User: What is the target, and where does the binder sit?

Advisor: It is a Bacteroidota toxin of the type II toxin-antitoxin RelE/ParE family, possibly one domain of it. The site spans a helical face and a neighboring strand, covered by the binder's first and fourth helices. All structures and binding effects here are inferred by computation, not observed.

User: The target sequence is MVEINWTKQAVKDIDNIAEFIAKDSEHYAQIQVQRLLLSVKPLERFPKRGKVVPEKQDPSIREVLVGSYRVIYRIVSKTRIDVPFITANDYLKTALPSKQNNHFFFGWVS

The starting minibinder is DSESLLRDLARLLFILIRLFRALFDGGGDDDESIKDAFKEAVRAAARVSKEGDPDEVKEVFKEIIRSDNSDVVKAFNRFLRLVDKFLKR

Predicted complex (target, then binder):
């Protein structure tokens, strides 16, 4: 089975997401943390189950979608997966023609 | 009951995230706050563990808190693996 290693940045991303939600509901924040952390468990048996991140064109960098978020992971070796960060799931927005932009949403996601 | 377990697991994972985020930030050194979070994590883990061995969780937490050469990130991942073992029994 493949070992999954969460990075410092990914833990910070989860905590930032939890803090944002907890302003409205600590209960939903707890549920979201659980969803994010458990989303990668199937990868222990099926490391290639997530989709390759389209813009990277690197078959080792993949994603799992969890509601509003993309859990980005990298297959480091046959025995190790790293989770470097979590970012916003705006896949549906990019289905329309869109500009390249460096909007401020990046700041709160990371 | 599986609904109760999922709720206990969600709380445990939430506490762990908050605890380790605080540890990554170098702790504002509120030792009482960190000690309280540690105790809450041990209790939450014991509820998740049907074998009910909070001493095992406590020993892992102590090792993590006191390790000078441990990467706190590695400690976090060790805790997740420990929780996974509790769920598999």
């Amino acid at each position: 089975m493949v070992e999954i290693n969460w990075t410092k940045q990914a833990v910070k991303d989860i905590d930032n997401i939890a803090e944002f939600i907890a302003k409205d509901s600590e209960h939903y924040a707890q549920i979201q943390v659980q969803r994010l952390l458990l989303s990668v468990k199937p990868l222990e048996r099926f490391p290639k189950r997530g989709k390759v991140v389209p813009e990277k064109q690197d078959p080792s960098i993949r994603e799992v979608l969890v509601g509003s978020y993309r859990v980005i992971y990298r297959i480091v070796s046959k025995t190790r997966i790293d989770v470097p960060f979590i970012t916003a799931n705006d896949y549906l927005k990019t289905a329309l023609p869109s500009k390249q932009n460096n909007h401020f949403f990046f700041g709160w996601v990371s | 009951d599986s609904e109760s377990l999922l709720r206990d697991l969600a709380r445990l994972l939430f506490i762990l995230i908050r605890l380790f985020r605080a540890l990554f930030d170098g702790g504002g050194d509120d030792d009482e706050s960190i000690k309280d979070a540690f105790k809450e994590a041990v209790r939450a883990a014991a509820r998740v563990s049907k074998e009910g061995d909070p001493d095992e969780v406590k020993e892992v937490f102590k090792e993590i808190i006191r390790s000078d050469n441990s990467d706190v990130v590695k400690a976090f991942n060790r805790f997740l693996r420990l929780v996974d073992k509790f769920l598999k029994r």

What do R11N, L13S and F14M do? Binder R11 grazes target Q30, L13 packs against Q34 and L37, and F14 against A18, E26, A29 and Q30.

Advisor: They are predicted to impair binding severely, leaving no reliable pose. Losing both a leucine and an aromatic ring probably strips away nonpolar packing.

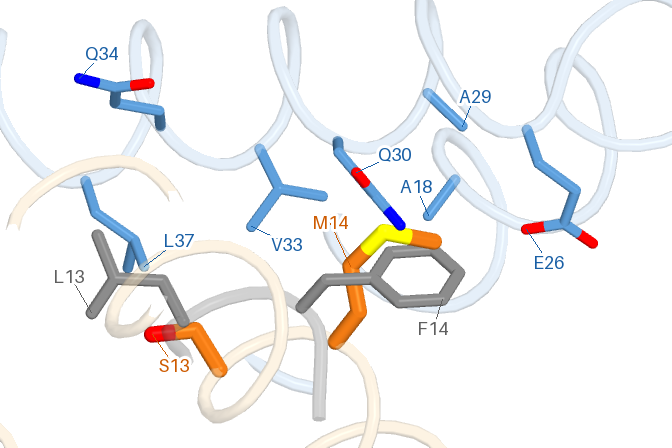
Binder F14M and L13S near target A18, E26, Q30 and L37, with old side chains gray, new ones orange and target residues blue. The close-ups each come from a single predicted structure, whose polar contacts are dashed; the description keeps to bonds found in a majority of the models.

User: And F14Y, I17L and L80F? Besides F14's contacts, I17 meets target I14, D15 and L37, and L80 meets W6.

Advisor: The combination is computed to be highly unfavorable, with no dependable placement. All remain largely hydrophobic, so shape may be the problem.

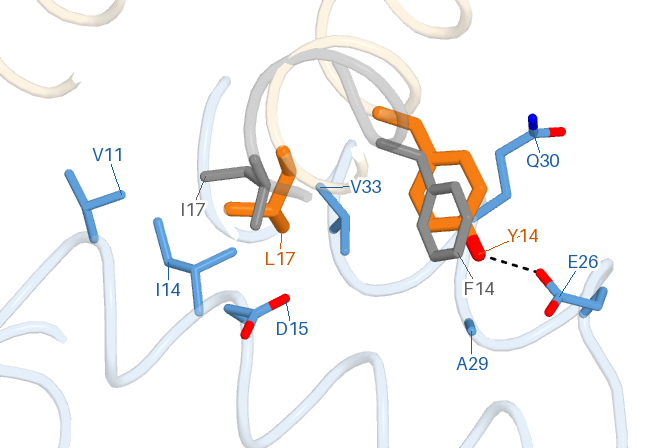
F14Y and I17L near target I14, D15, E26 and Q30.

User: What about F24V, D25G and V73F? F24 rests on target K8 and V11, D25 brushes K12, and V73 touches T7 and K8.

Advisor: Binding is predicted to be greatly impaired, and the pose is uncertain. Shrinking one side chain beside target K8 while enlarging another may spoil the fit.

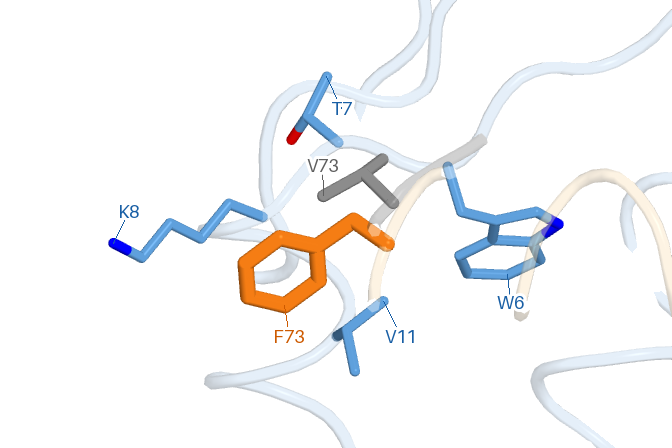
V73F near target W6, T7, K8 and V11.

User: How do L6Y, R21H, L80Y and K88Y fare? L6 has a backbone hydrogen bond with target Q34. R21 packs against K12, forms a salt bridge with D15 and hydrogen-bonds to N16. L80 touches W6, and K88 has no lasting partner.

Advisor: They are computed to be very unfavorable, and no clear complex emerges. Histidine, shorter and mostly neutral, probably cannot replace arginine's salt bridge.

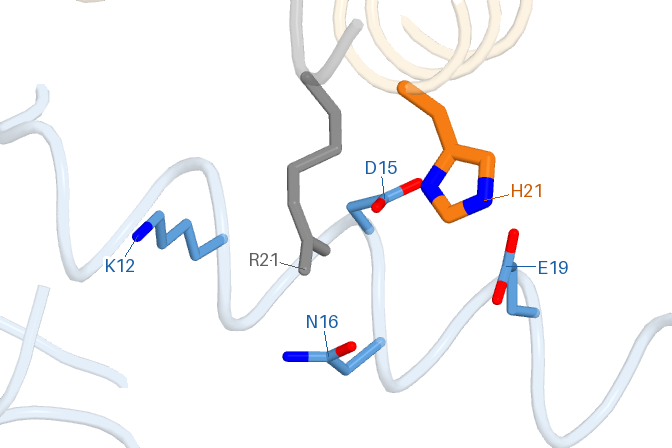
R21H near target K12, D15 and N16.

User: Take R11S, L13D, L80I and D84Q. R11 grazes target Q30, L13 covers Q34 and L37, and L80 meets W6. D84 pairs with K41 but lies near the like-charged E44.

Advisor: A large impairment of binding is predicted. D13 keeps only target L37, I80 merely brushes W6 and L37, and binder I17 loses L37. Q84 trades the salt bridge for a hydrogen bond to L37's backbone and packing against L38. Binder R81 and L87 gain contacts, but a carboxylate against a leucine probably costs more.

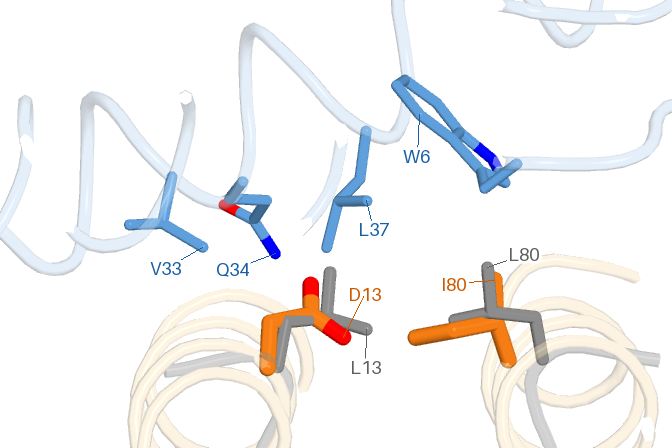
L13D and L80I near target W6, Q34 and L37.

User: And I17K, R21E and D84E? I17 lies against target I14, D15 and L37, while R21 and D84 pair with D15 and K41 respectively.

Advisor: These are computed to be strongly unfavorable, with no trustworthy pose. Lysine would put charge in a hydrophobic patch, and E21 would likely repel target D15.

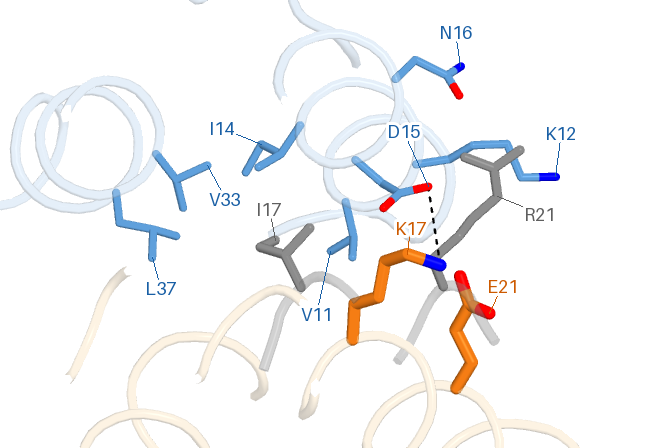
I17K and R21E near target I14, D15 and L37.

User: What of R18E, D25Q and L80F? R18 forms salt bridges with target D15 and E19, D25 brushes K12, and L80 meets W6.

Advisor: They are predicted to impair binding sharply, leaving the placement unresolved. Reversing a charge beside acidic partners is a plausible cause.

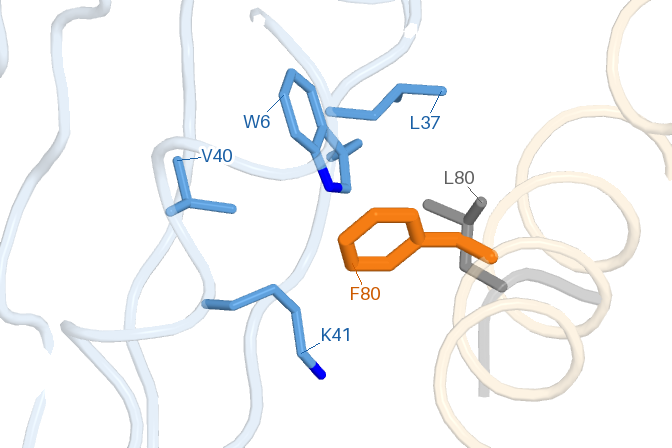
L80F near target W6, L37 and K41.

User: Consider L9F, F14Y and E56D. L9 skims target Q34 and L38, F14 covers A18, E26, A29 and Q30, and E56 has no stable contact.

Advisor: The design is computed to be much less favorable. Y14 keeps its packing and hydrogen-bonds to target E26, while F9 and D56 hold no partner and binder L6 loses its bond to Q34. Those changes hardly explain so large a drop.

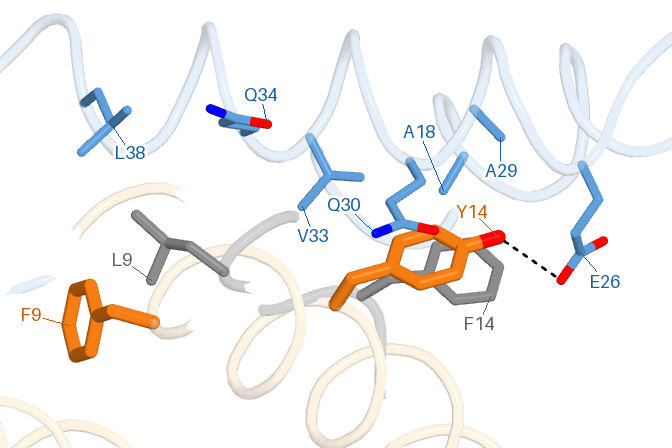
F14Y and L9F near target E26, Q30, Q34 and L38.

User: And L9I, A10S and K88R? L9 skims target Q34 and L38, A10 packs against Q30 and Q34, and K88 is unpaired.

Advisor: Predicted binding is heavily impaired, although S10 hydrogen-bonds to target Q34 and R88 pairs with E44. I9 loses contact, S10 leaves Q30, and binder L6 again loses its bond. The fit around Q34 may matter more than added polar contacts.

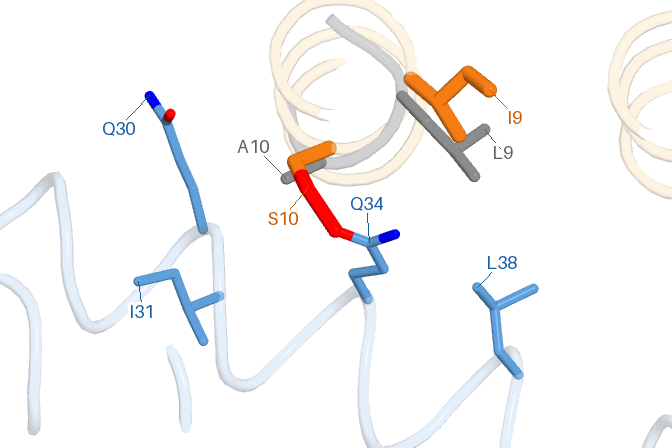
A10S and L9I near target Q30, Q34 and L38.

User: What about L6F, L13Q, R18H and F24W? L6 bonds to target Q34, L13 covers Q34 and L37, R18 pairs with D15 and E19, and F24 meets K8 and V11.

Advisor: This set is computed to be deeply unfavorable, without a credible pose. Losing leucine's packing and arginine's charge could both contribute.

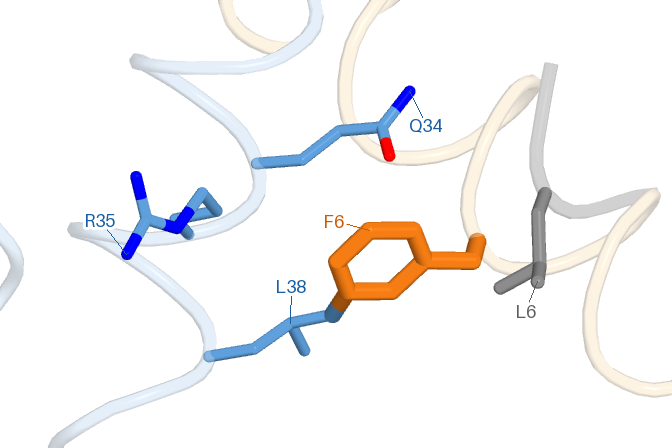
L6F near target Q34, R35 and L38.

User: How about R11H, L13G and R18K? The old residues reach target Q30, the Q34 and L37 patch, and acidic D15 and E19, respectively.

Advisor: They are predicted to impair binding greatly, and the pose is indeterminate. Lysine preserves the charge, so suspicion falls more on glycine leaving target L37 uncovered.

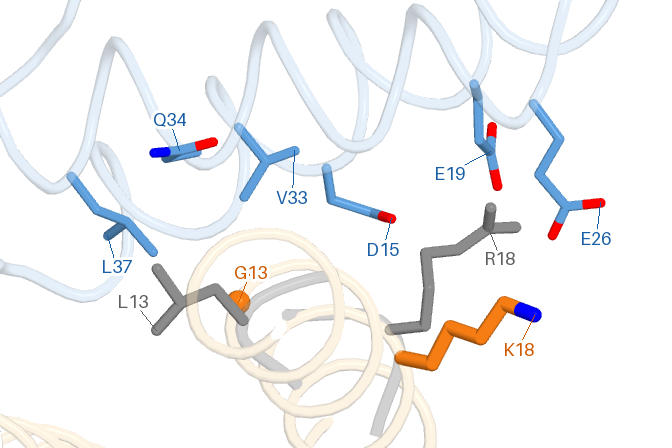
L13G and R18K near target D15, E19, Q34 and L37.

User: And L9R, R11L and R21M? L9 skims target Q34 and L38, R11 grazes Q30, and R21 engages K12, D15 and N16.

Advisor: The result is computed to be far less favorable, with no settled arrangement. Methionine cannot form the salt bridge, which may be part of the cost.

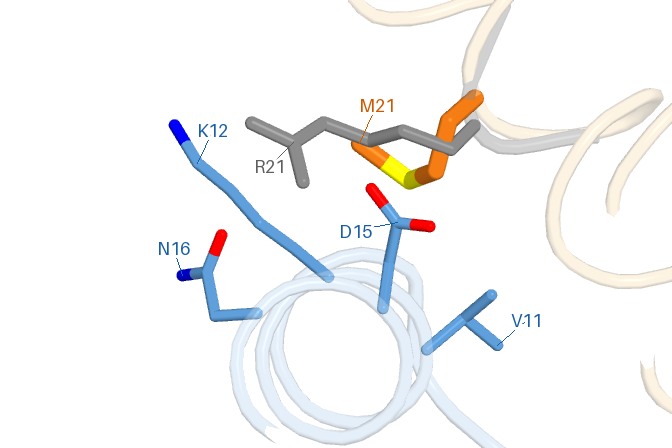
R21M near target K12, D15 and N16.

User: What do R11L, I17A and F76I do? R11 grazes target Q30, I17 meets I14, D15 and L37, and F76 lies against W6 and V11.

Advisor: A major impairment of binding is predicted, with no convincing pose. Smaller side chains at 17 and 76 probably leave hydrophobic gaps.

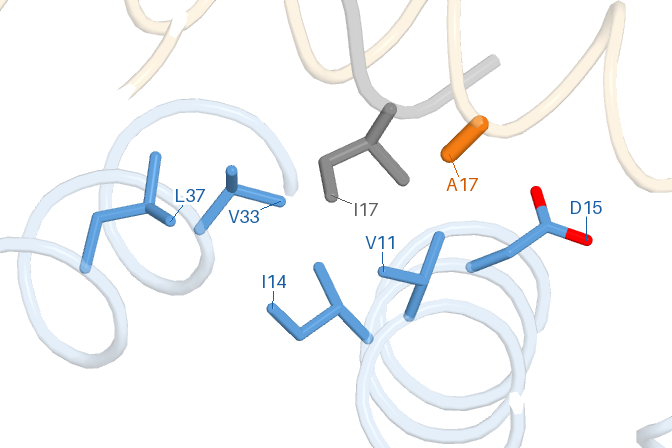
I17A near target V11, I14, D15 and L37.

User: And A10G, F14Y and V72P? A10 meets target Q30 and Q34, F14 covers A18, E26, A29 and Q30, and V72 has no lasting contact.

Advisor: They are predicted to improve binding, and this replaces the start as the best design so far. G10 only skims its partners, Y14 keeps its packing, and P72 has no steady partner. Binder I17 gains target V11, and F24 gains K12. Glycine may let the helix settle differently, but no mutation is isolated, and F14Y also appears in much poorer designs.

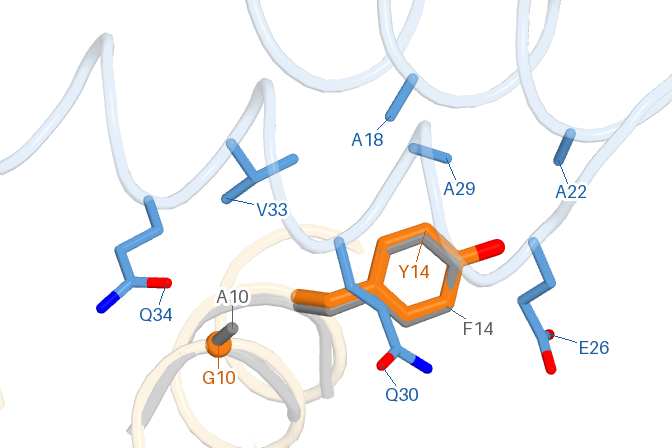
F14Y and A10G near target A18, E26, Q30 and Q34.

User: On that design, what do L6M, R11K and S33E do? L6 now grazes target Q34, R11 packs against Q30, and S33 has no partner.

Advisor: Predicted binding is essentially unchanged, so they are not kept. M6 restores the backbone hydrogen bond with target Q34, K11 holds Q30, and E33 stays unpaired. Lysine's long chain seems an adequate stand-in for arginine's.

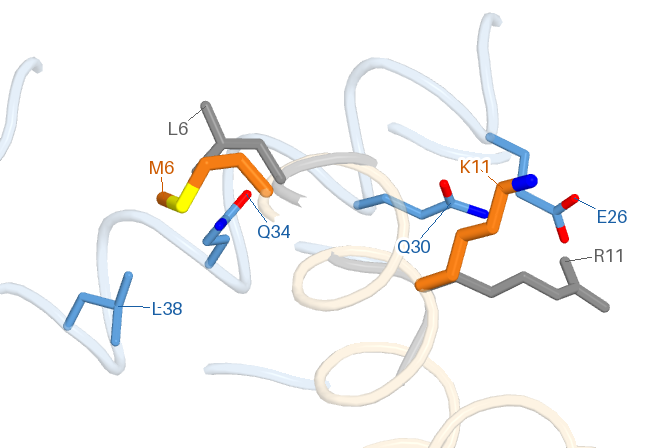
L6M and R11K near target Q30 and Q34.

User: What about G10N, L13M, Y14M and V73Y? G10 skims target Q30 and Q34, L13 covers Q34 and L37, Y14 spans A18, E26, A29 and Q30, and V73 touches T7.

Advisor: Against the best design so far, they are computed to be strongly unfavorable, with no reliable pose. Added bulk at 10 and 73 may crowd the interface, while position 14 loses its ring.

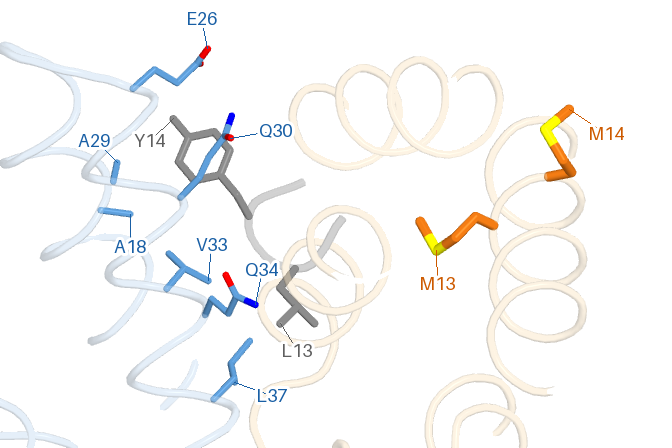
Y14M and L13M, overlaid on the earlier design's pose, near target A18, E26, Q34 and L37.

User: And L6M, R78H, F79M and R89Q? L6 grazes target Q34, and the others have no stable target contact.

Advisor: This combination is computed to be favorable and becomes the best design so far. M6 makes the backbone bond with target Q34, the others remain without partners, and binder L80 loses a contact with L37. The contacts leave the gain unexplained, since the same bond brings no predicted benefit alongside R11K and S33E.

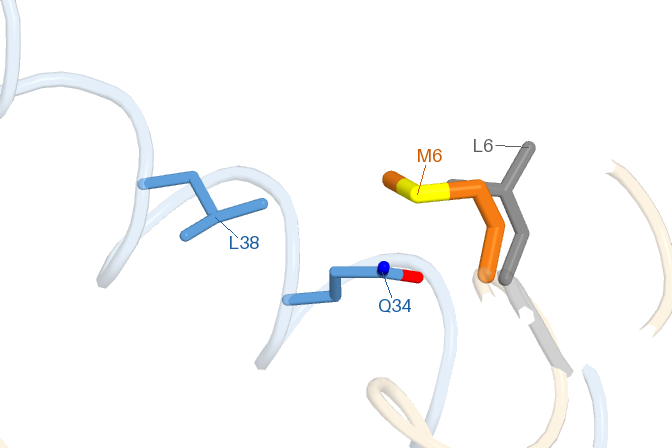
L6M near target Q34 and L38.

User: Which design is best overall?

Advisor: That one, carrying L6M, A10G, F14Y, V72P, R78H, F79M and R89Q. It is predicted to bind better than the start, with a confidently modelled interface.

Its sequence is DSESLMRDLGRLLYILIRLFRALFDGGGDDDESIKDAFKEAVRAAARVSKEGDPDEVKEVFKEIIRSDNSDPVKAFNHMLRLVDKFLKQ

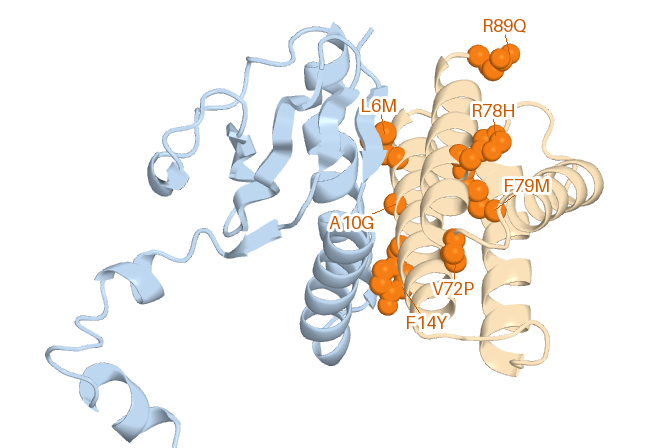
The final complex, with the target pale blue, the binder pale orange and side chains that differ from the start as orange spheres.

User: What does this target want from a binder?

Advisor: The predictions favor hydrophobic L13 and I17 over target L37 and I14, and an aromatic ring at 14 beside A18 and A29, where tyrosine can also hydrogen-bond to E26. Binder F24, V73, F76 and L80 cover the patch around target W6, K8 and V11. Arginines at 18 and 21 suit target D15. Binder N77 bonds to W6's backbone, R81 pairs with target E3, and D84 with K41.

Because mutations come in groups, individual rules are tentative. The predictions favor keeping position 10 tiny and L9 in place, and avoiding polar or shrunken side chains at 13 and 17, acids facing target D15, and aromatic bulk at 73 and 80.